Mutating a nanobody against a Nitrospira response regulator

The target, a Nitrospira response regulator or possibly one domain of it: MSIPSVFVVDDDEVVRLNIGKKLSRLHCSVRAFESGEALMEFLRDYRDEPDVILVDYKMGGMNGVETLQAIRKFSSVPAIIFTAYEGRIDPQEIKEIGNCEVMIKTVDLHNLSHMVNGVMALRNLRKVDCWVDTGGLPT

The starting nanobody: QVQLVESGGGLVQAGGSLRLSCAASGSTSSMILMGWYRQAPGKQRELVAAIGFVGMTGYADSVKGRFTLSRDNAKNTVYLQMNSLKPEDTAVYYCNVLGGDPYWGQGTQVTVSS

Predicted structure:
């Protein structure tokens, strides 16, 4: 299995670096972005998508939901929105983004390992265009 | 700690259907990505279907179009509807958190006769 490629988006430098270090210990190829705008510029300029995007919910500028909504105009790449508070995100809003899940933000290596392995296992199962219901897709 | 109990297995003829349930109790905060695994005698356990908290699903090629996964978050329960069953689907089926090493339950036996 190839090394998982993970993009991390968080406007808090300390959190971004800590998550990046932990993902690297889990043998992931990690690229970090300080904002949704920076991620959007990178994806527009380069055709190299990650296996999964981890994006903070609360950010200055574009928040995590707004960032993923913009990305969905051109990519179905799997994403997980991190939130400090489980109850602040409307599950229906996340479902409408498509190919997206939500998780309580953690730097605990045990929980991060489960998340990365779980996302990789789910990605390996999905061979169709996206998880989003676009009509006519087999599921 | 989350506790997972599989049920709904049984003996069925080829072409038949079964619905498996995975009921969770205890601390369920880790139940974001859930999967059904199966293990046939002498084989390694394999992931066959997975579902996210908001209901996104993925399926192994061997079961696509025949198995449908759903979840009821209010009941902390995940369901696997298995249709058009084949003898090669015979296995013990387990549910678990995706990608982790939590406790495996006893599973539920599915036997498909020709």
């Amino acid at each position: 299995m190839s090394i998982p490629s993970v993009f991390v988006v968080d406007d808090d430098e300390v959190v971004r670096l800590n998550i990046g270090k932990k993902l690297s210990r889990l043998h992931c190829s990690v690229r970090a972005f300080e904002s949704g705008e920076a991620l959007m510029e990178f994806l527009r300029d380069y055709r190299d998508e990650p296996d999964v995007i981890l994006v903070d919910y609360k950010m200055g500028g574009m928040n995590g939901v707004e960032t993923l909504q913009a990305i969905r105009k051109f990519s179905s790449v799997p994403a997980i929105i991190f939130t400090a508070y489980e109850g602040r995100i409307d599950p229906q809003e996340i479902k409408e983004i498509g190919n997206c899940e939500v998780m309580i933000k953690t730097v605990d290596l045990h929980n991060l390992s489960h998340m990365v392995n779980g996302v990789m296992a789910l990605r390996n199962l999905r061979k169709v265009d996206c998880w989003v219901d676009t009509g006519g897709l087999p599921t | 700690q989350v506790q997972l109990v599989e049920s709904g297995g049984g003996l069925v003829q080829a072409g038949g259907s079964l619905r498996l349930s995975c009921a969770a109790s205890g601390s369920t905060s880790s139940m974001i990505l859930m999967g059904w695994y199966r293990q046939a005698p002498g084989k390694q356990r394999e992931l066959v279907a997975a579902i996210g908290f908001v209901g996104m699903t993925g399926y192994a090629d061997s079961v696509k179009g025949r198995f449908t996964l759903s979840r009821d978050n209010a009941k902390n329960t995940v369901y696997l509807q298995m249709n058009s069953l084949k003898p090669e689907d015979t296995a013990v089926y387990y549910c678990n958190v995706l990608g982790g090493d939590p406790y495996w339950g006893q599973g539920t036996q599915v036997t498909v006769s020709s």

Numbering runs sequentially along each chain, not by an antibody scheme. All structures and binding effects here are computed rather than measured.

The nanobody starts out spanning a target strand and neighboring helices. In CDR2, F53 and V54 make backbone hydrogen bonds to target E101, and T57 makes one to target R126. V54 also rests against target P91 and I94, while M56 lies along target N99 to E101. Binder L33 (CDR1), L47 (framework) and L98 (CDR3) cover the helical face from target G118 to L125, and binder I32 meets target M103.

1. In the G58D variant, predicted recognition of the target is poorer. This CDR2 glycine only grazes target L122, L125 and R126, and with aspartate no reliable pose emerges. A carboxylate may sit badly beside the leucines.

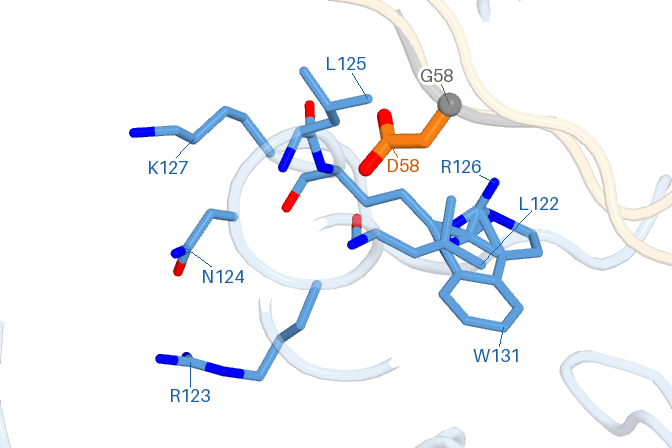
G58D laid onto the earlier pose near target L122, L125 and R126, with the old side chain gray, the new one orange and target residues blue. Here and below, any dashes link polar atoms that lie close in one sampled model; the description keeps to bonds found in a majority of the models.

2. In the I32Q, G58A, G100R and D101S variant, the modelled bond with the target is about as strong as in the running best. Binder A58 reaches target L122 and binder R100 reaches target H114, but the pose shifts, Q32 leaves target M103, and T57 loses its hydrogen bond. Gains and losses may cancel, and nothing is kept.

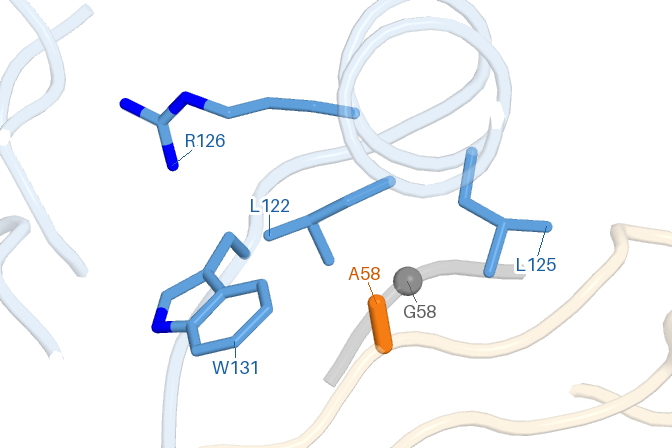
G58A beside target L122, L125 and R126.

3. Applied to the running best, G52K with D101G is predicted to disfavor binding. The original residues only brush target E101 and H114, respectively, yet the variant has no dependable pose. Lysine may crowd CDR2 despite the acid nearby, though the mutations are not separated.

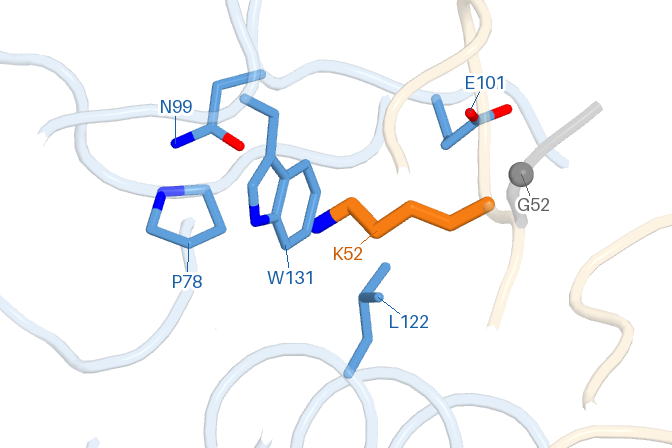
G52K laid onto the earlier pose near target N99, E101 and L122.

4. In the calculation, M56F, G58R, Y59W and L98M together appear to compromise binding. Binder R58 hydrogen-bonds to target N99, but F56 gives up target C100 and E101, and M98 gives up target G118. The shifted pose also breaks the bond to target R126, so the new contacts seem a poor trade.

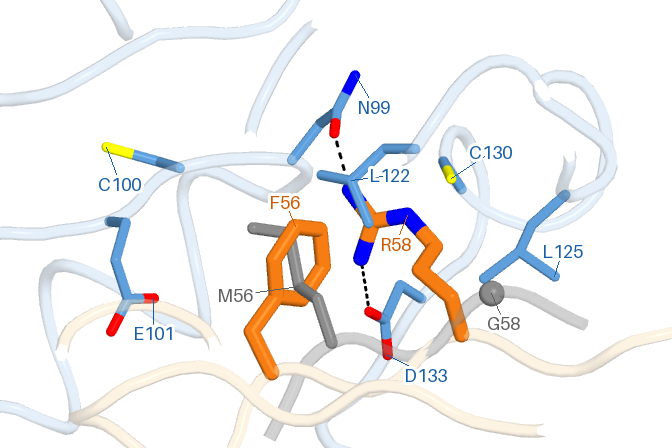
M56F and G58R near target N99, C100, E101 and L122.

5. With G100Q in place, predicted binding is about the same as for the running best. The CDR3 glutamine merely skims target N111 and H114, much as glycine skimmed the latter, which suggests a tolerant edge position. The starting design stays.

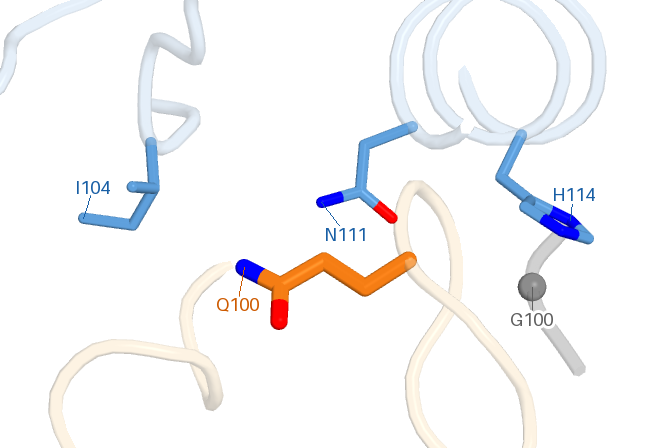
G100Q near target N111 and H114, with the old binder laid onto the new pose.

6. In the I32M and T57S variant, predicted recognition is better. Binder S57 keeps the backbone bond to target R126, while M32 has no lasting contact. The pose shifts, bringing binder S30 and M31 to target E86, and M31 to target I89. This CDR1 foothold may explain the gain, and both mutations enter the running best.

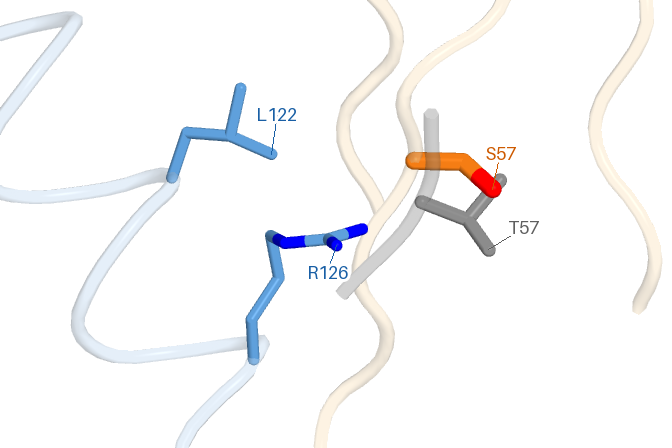
T57S beside target L122 and R126.

7. In the F53R variant, the modelled bond is stronger than in the running best. Arginine keeps the backbone bond to target E101 but drops the ring's contacts with target P91 and V102. As the pose shifts, CDR1 leaves its recent foothold and binder M32 settles against target I80, E101 and M115. The benefit seems indirect, since no salt bridge appears. F53R is carried forward.

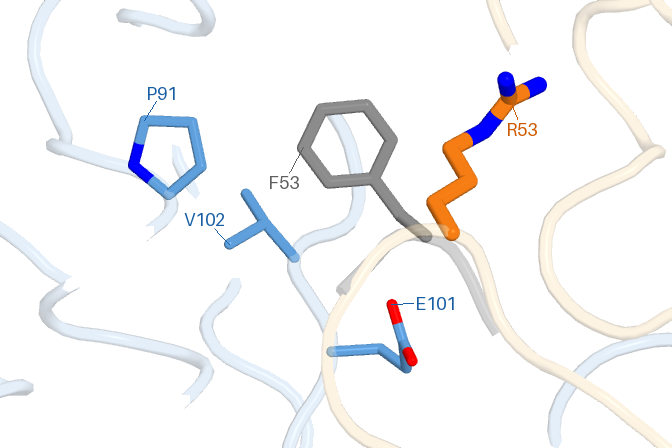
F53R near target P91, E101 and V102.

8. Applied to the running best, V54I with P102K is predicted to be binding-neutral. Binder I54 retains target P91, I94 and K95 and adds V102, so the site seems to have room for another carbon. Binder position 102 stays clear of the target, and neither mutation is kept.

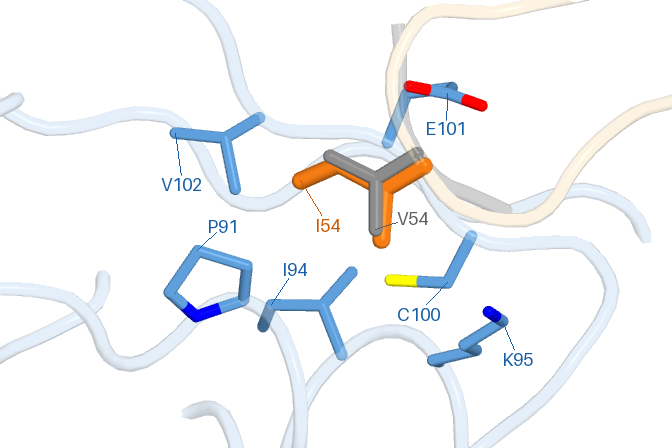
V54I among target P91, I94, K95 and V102.

9. In the calculation, M32N, S57T, L98V and G100D appear to compromise binding severely. Polar N32 abandons target I80, E101 and M115, shorter V98 no longer reaches target A121 or L122, and T57 lacks the bond to target R126. New hydrogen bonds from binder D100 to target S113 and H114 apparently cannot compensate.

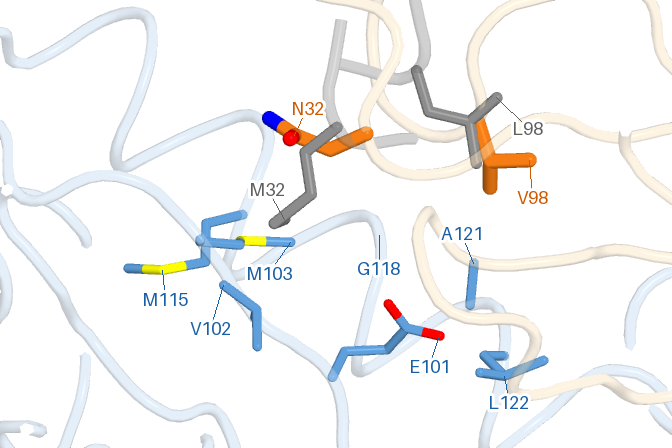
M32N and L98V near target E101, M115, A121 and L122.

10. With L33V, R53S, S57Q and G99R in place, predicted binding is far weaker than for the running best. Binder S53 adds a hydrogen bond to target E101, Q57 keeps the one to target R126, and R99 meets target N117. However, V33 trades target V119 for L122, and the shifted pose unseats binder M32, a plausible cost.

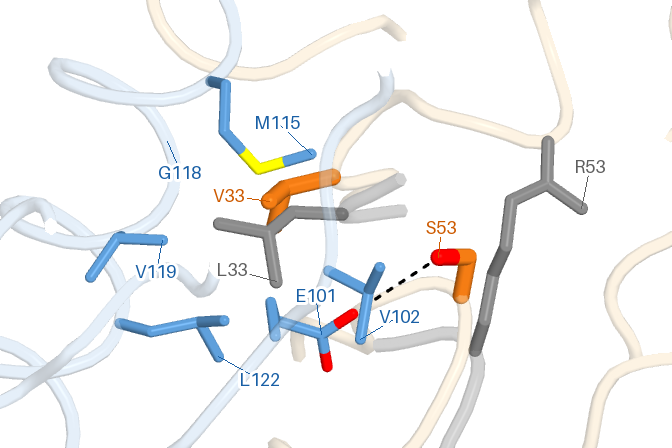
L33V and R53S near target E101, G118, V119 and L122.

11. In the V54R and L98T variant, predicted recognition is much poorer, and no credible pose is found. Binder V54 rested on target P91, I94 and K95, and binder L98 on target G118, A121 and L122. Making both greasy anchors polar probably removes too much, though their shares are unknown.

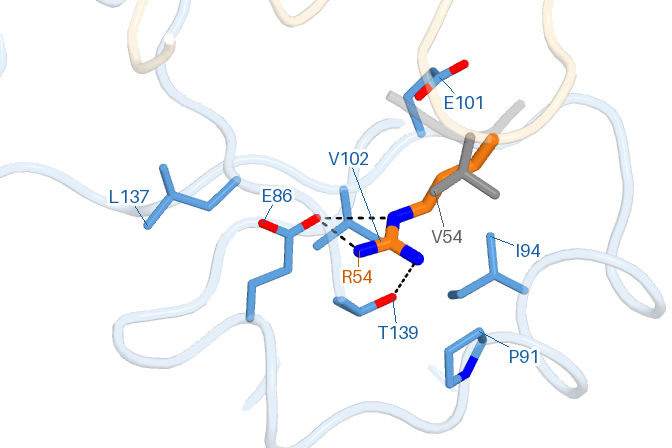
V54R near target P91, I94 and E101.

12. In the M32Y, L33Y, M56R and G99S variant, the modelled bond is far weaker than in the running best. Binder M56 lay against target P78, N99 to E101 and L122. Arginine keeps only target N99 from that set and brings its positive charge close to target R126, where repulsion is likely. Binder Y33 broadens its contacts, but Y32 leaves the methionine's site for target M103.

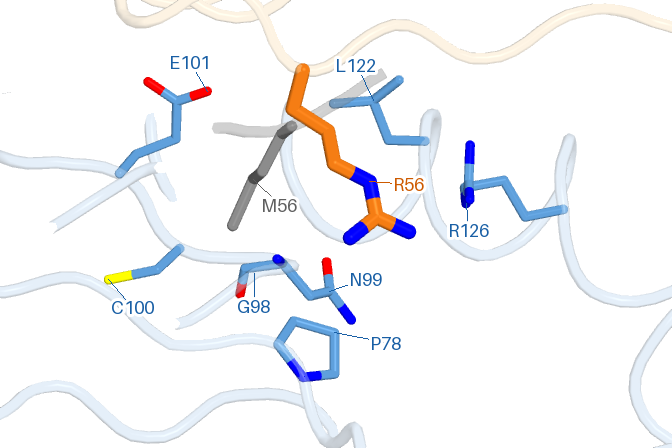
M56R near target P78, N99, E101 and R126.

13. Applied to the running best, V54M with G100S is predicted to disfavor binding. Binder S100 leans on target H114, but M54 loses target K95, binder G55 loses its backbone bond with target N99, and binder L98 leaves target L122. An unbranched side chain at 54 may seat CDR2 less well.

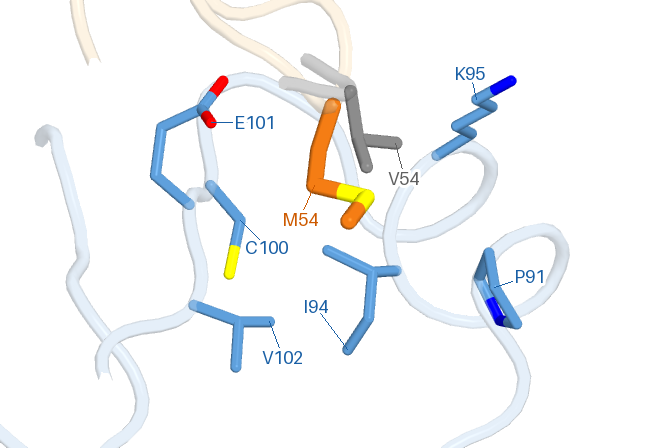
V54M among target P91, I94, K95 and E101.

14. In the calculation, S30G with L33Y appears to compromise binding heavily. Binder S30 had little contact to lose, and Y33 adds target E101 to G118 and V119. Its bulk may displace its neighbors: binder M32 loses target M115, L98 loses target G118, and G55 loses its bond with target N99.

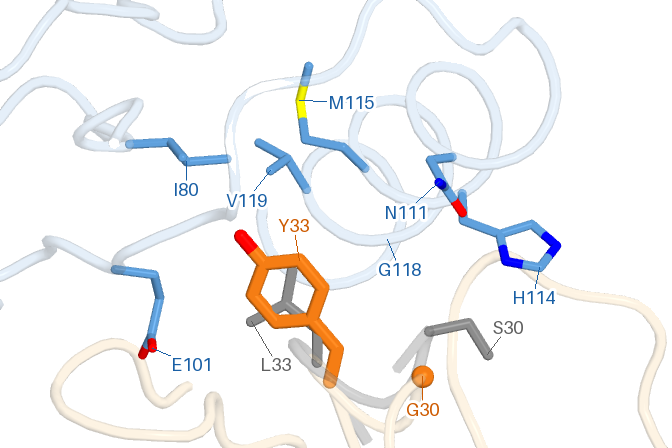
L33Y and S30G near target E101, H114, M115 and V119.

15. With S30V, V54I, G100S and P102K in place, predicted binding is stronger than for the running best. Binder V30 now presses on target H114, which binder Y103 also contacts and hydrogen-bonds, while I54 again reaches target V102. V54I with P102K was neutral in variant 8, so the gain seems to need S30V, G100S or both. All four are carried forward.

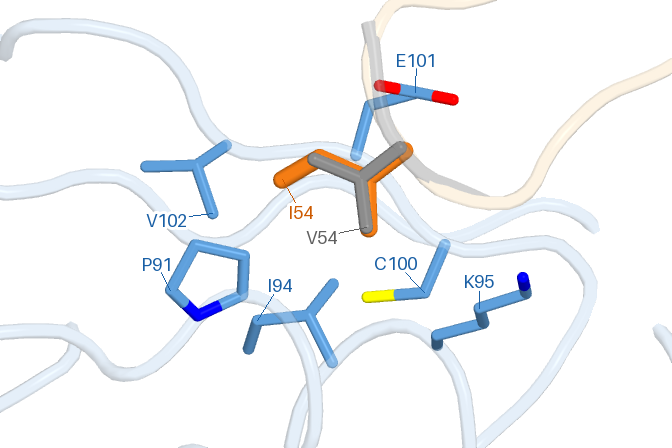
V54I beside target P91, I94, K95 and V102.

16. In the G52L variant, predicted recognition is much poorer. The glycine lay just at the edge of target E101, and leucine leaves no trustworthy pose. As with lysine earlier, a large side chain probably lacks room here.

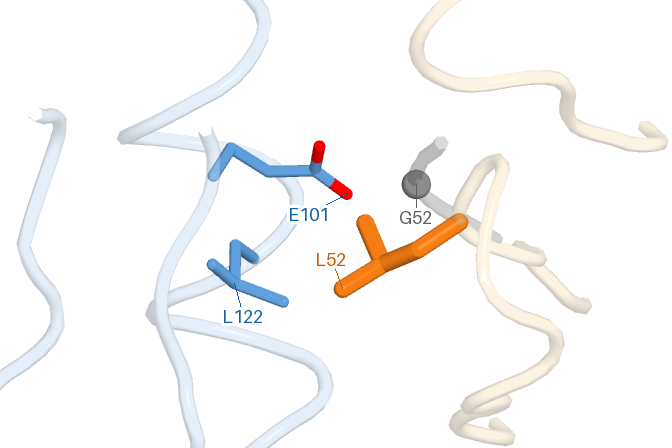
G52L laid onto the earlier pose near target E101 and L122.

17. In the R53Y variant, the modelled bond is far weaker than in the running best. The backbone bond to target E101 survives, but CDR1 rearranges. Binder M31 gains target E86, V102 and M103, while V30 leaves target H114 and M32 leaves target I80 and E101. Like phenylalanine, tyrosine here seems to favor a poorer seating of CDR1.

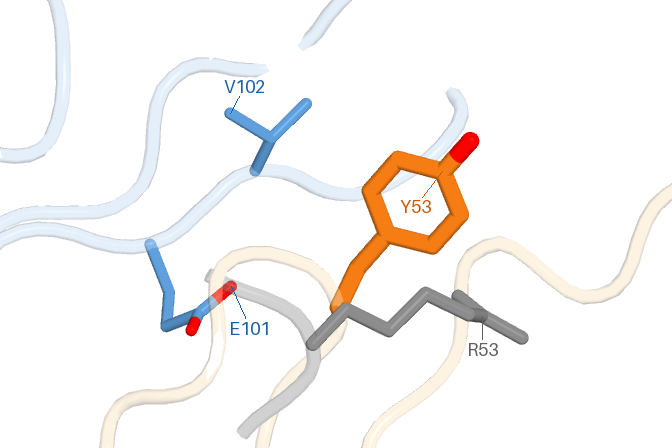
R53Y beside target E101 and V102.

The best design overall is variant 15, carrying S30V, I32M, F53R, V54I, T57S, G100S and P102K. It is predicted to bind far better than the start, with a confidently modelled interface.

Its sequence: QVQLVESGGGLVQAGGSLRLSCAASGSTSVMMLMGWYRQAPGKQRELVAAIGRIGMSGYADSVKGRFTLSRDNAKNTVYLQMNSLKPEDTAVYYCNVLGSDKYWGQGTQVTVSS

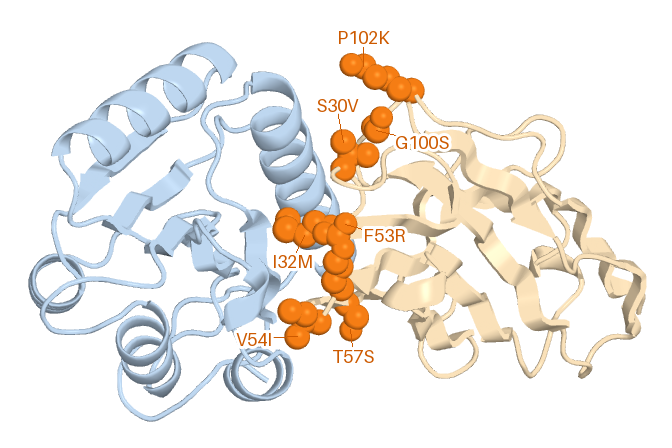
The final complex, with the target pale blue, the binder pale orange and side chains that differ from the start as orange spheres.

The predictions favor a binder whose CDR2 backbone, from 53 to 57, hydrogen-bonds to target C100, E101 and R126. Around it they favor aliphatic side chains: valine or isoleucine at binder 54 against target P91 and I94, methionine at 56 along the target strand, methionine at 32 against target I80 and M115, and leucines at 33 and 98 on the helix bearing target G118. Binder V30 and Y103 appear to suit target H114. Arginine is preferred at binder 53, apparently for how it lets CDR1 sit, while binder 100 and 102 look permissive.

The predictions disfavor large side chains at binder 52, charge at 58 and aromatics at 53. With less certainty, because these came with other mutations, they also disfavor tyrosine at 33, arginine at 54 or 56, and shorter residues at 98. Extra hydrogen bonds do not appear to repay the loss of the nonpolar contacts.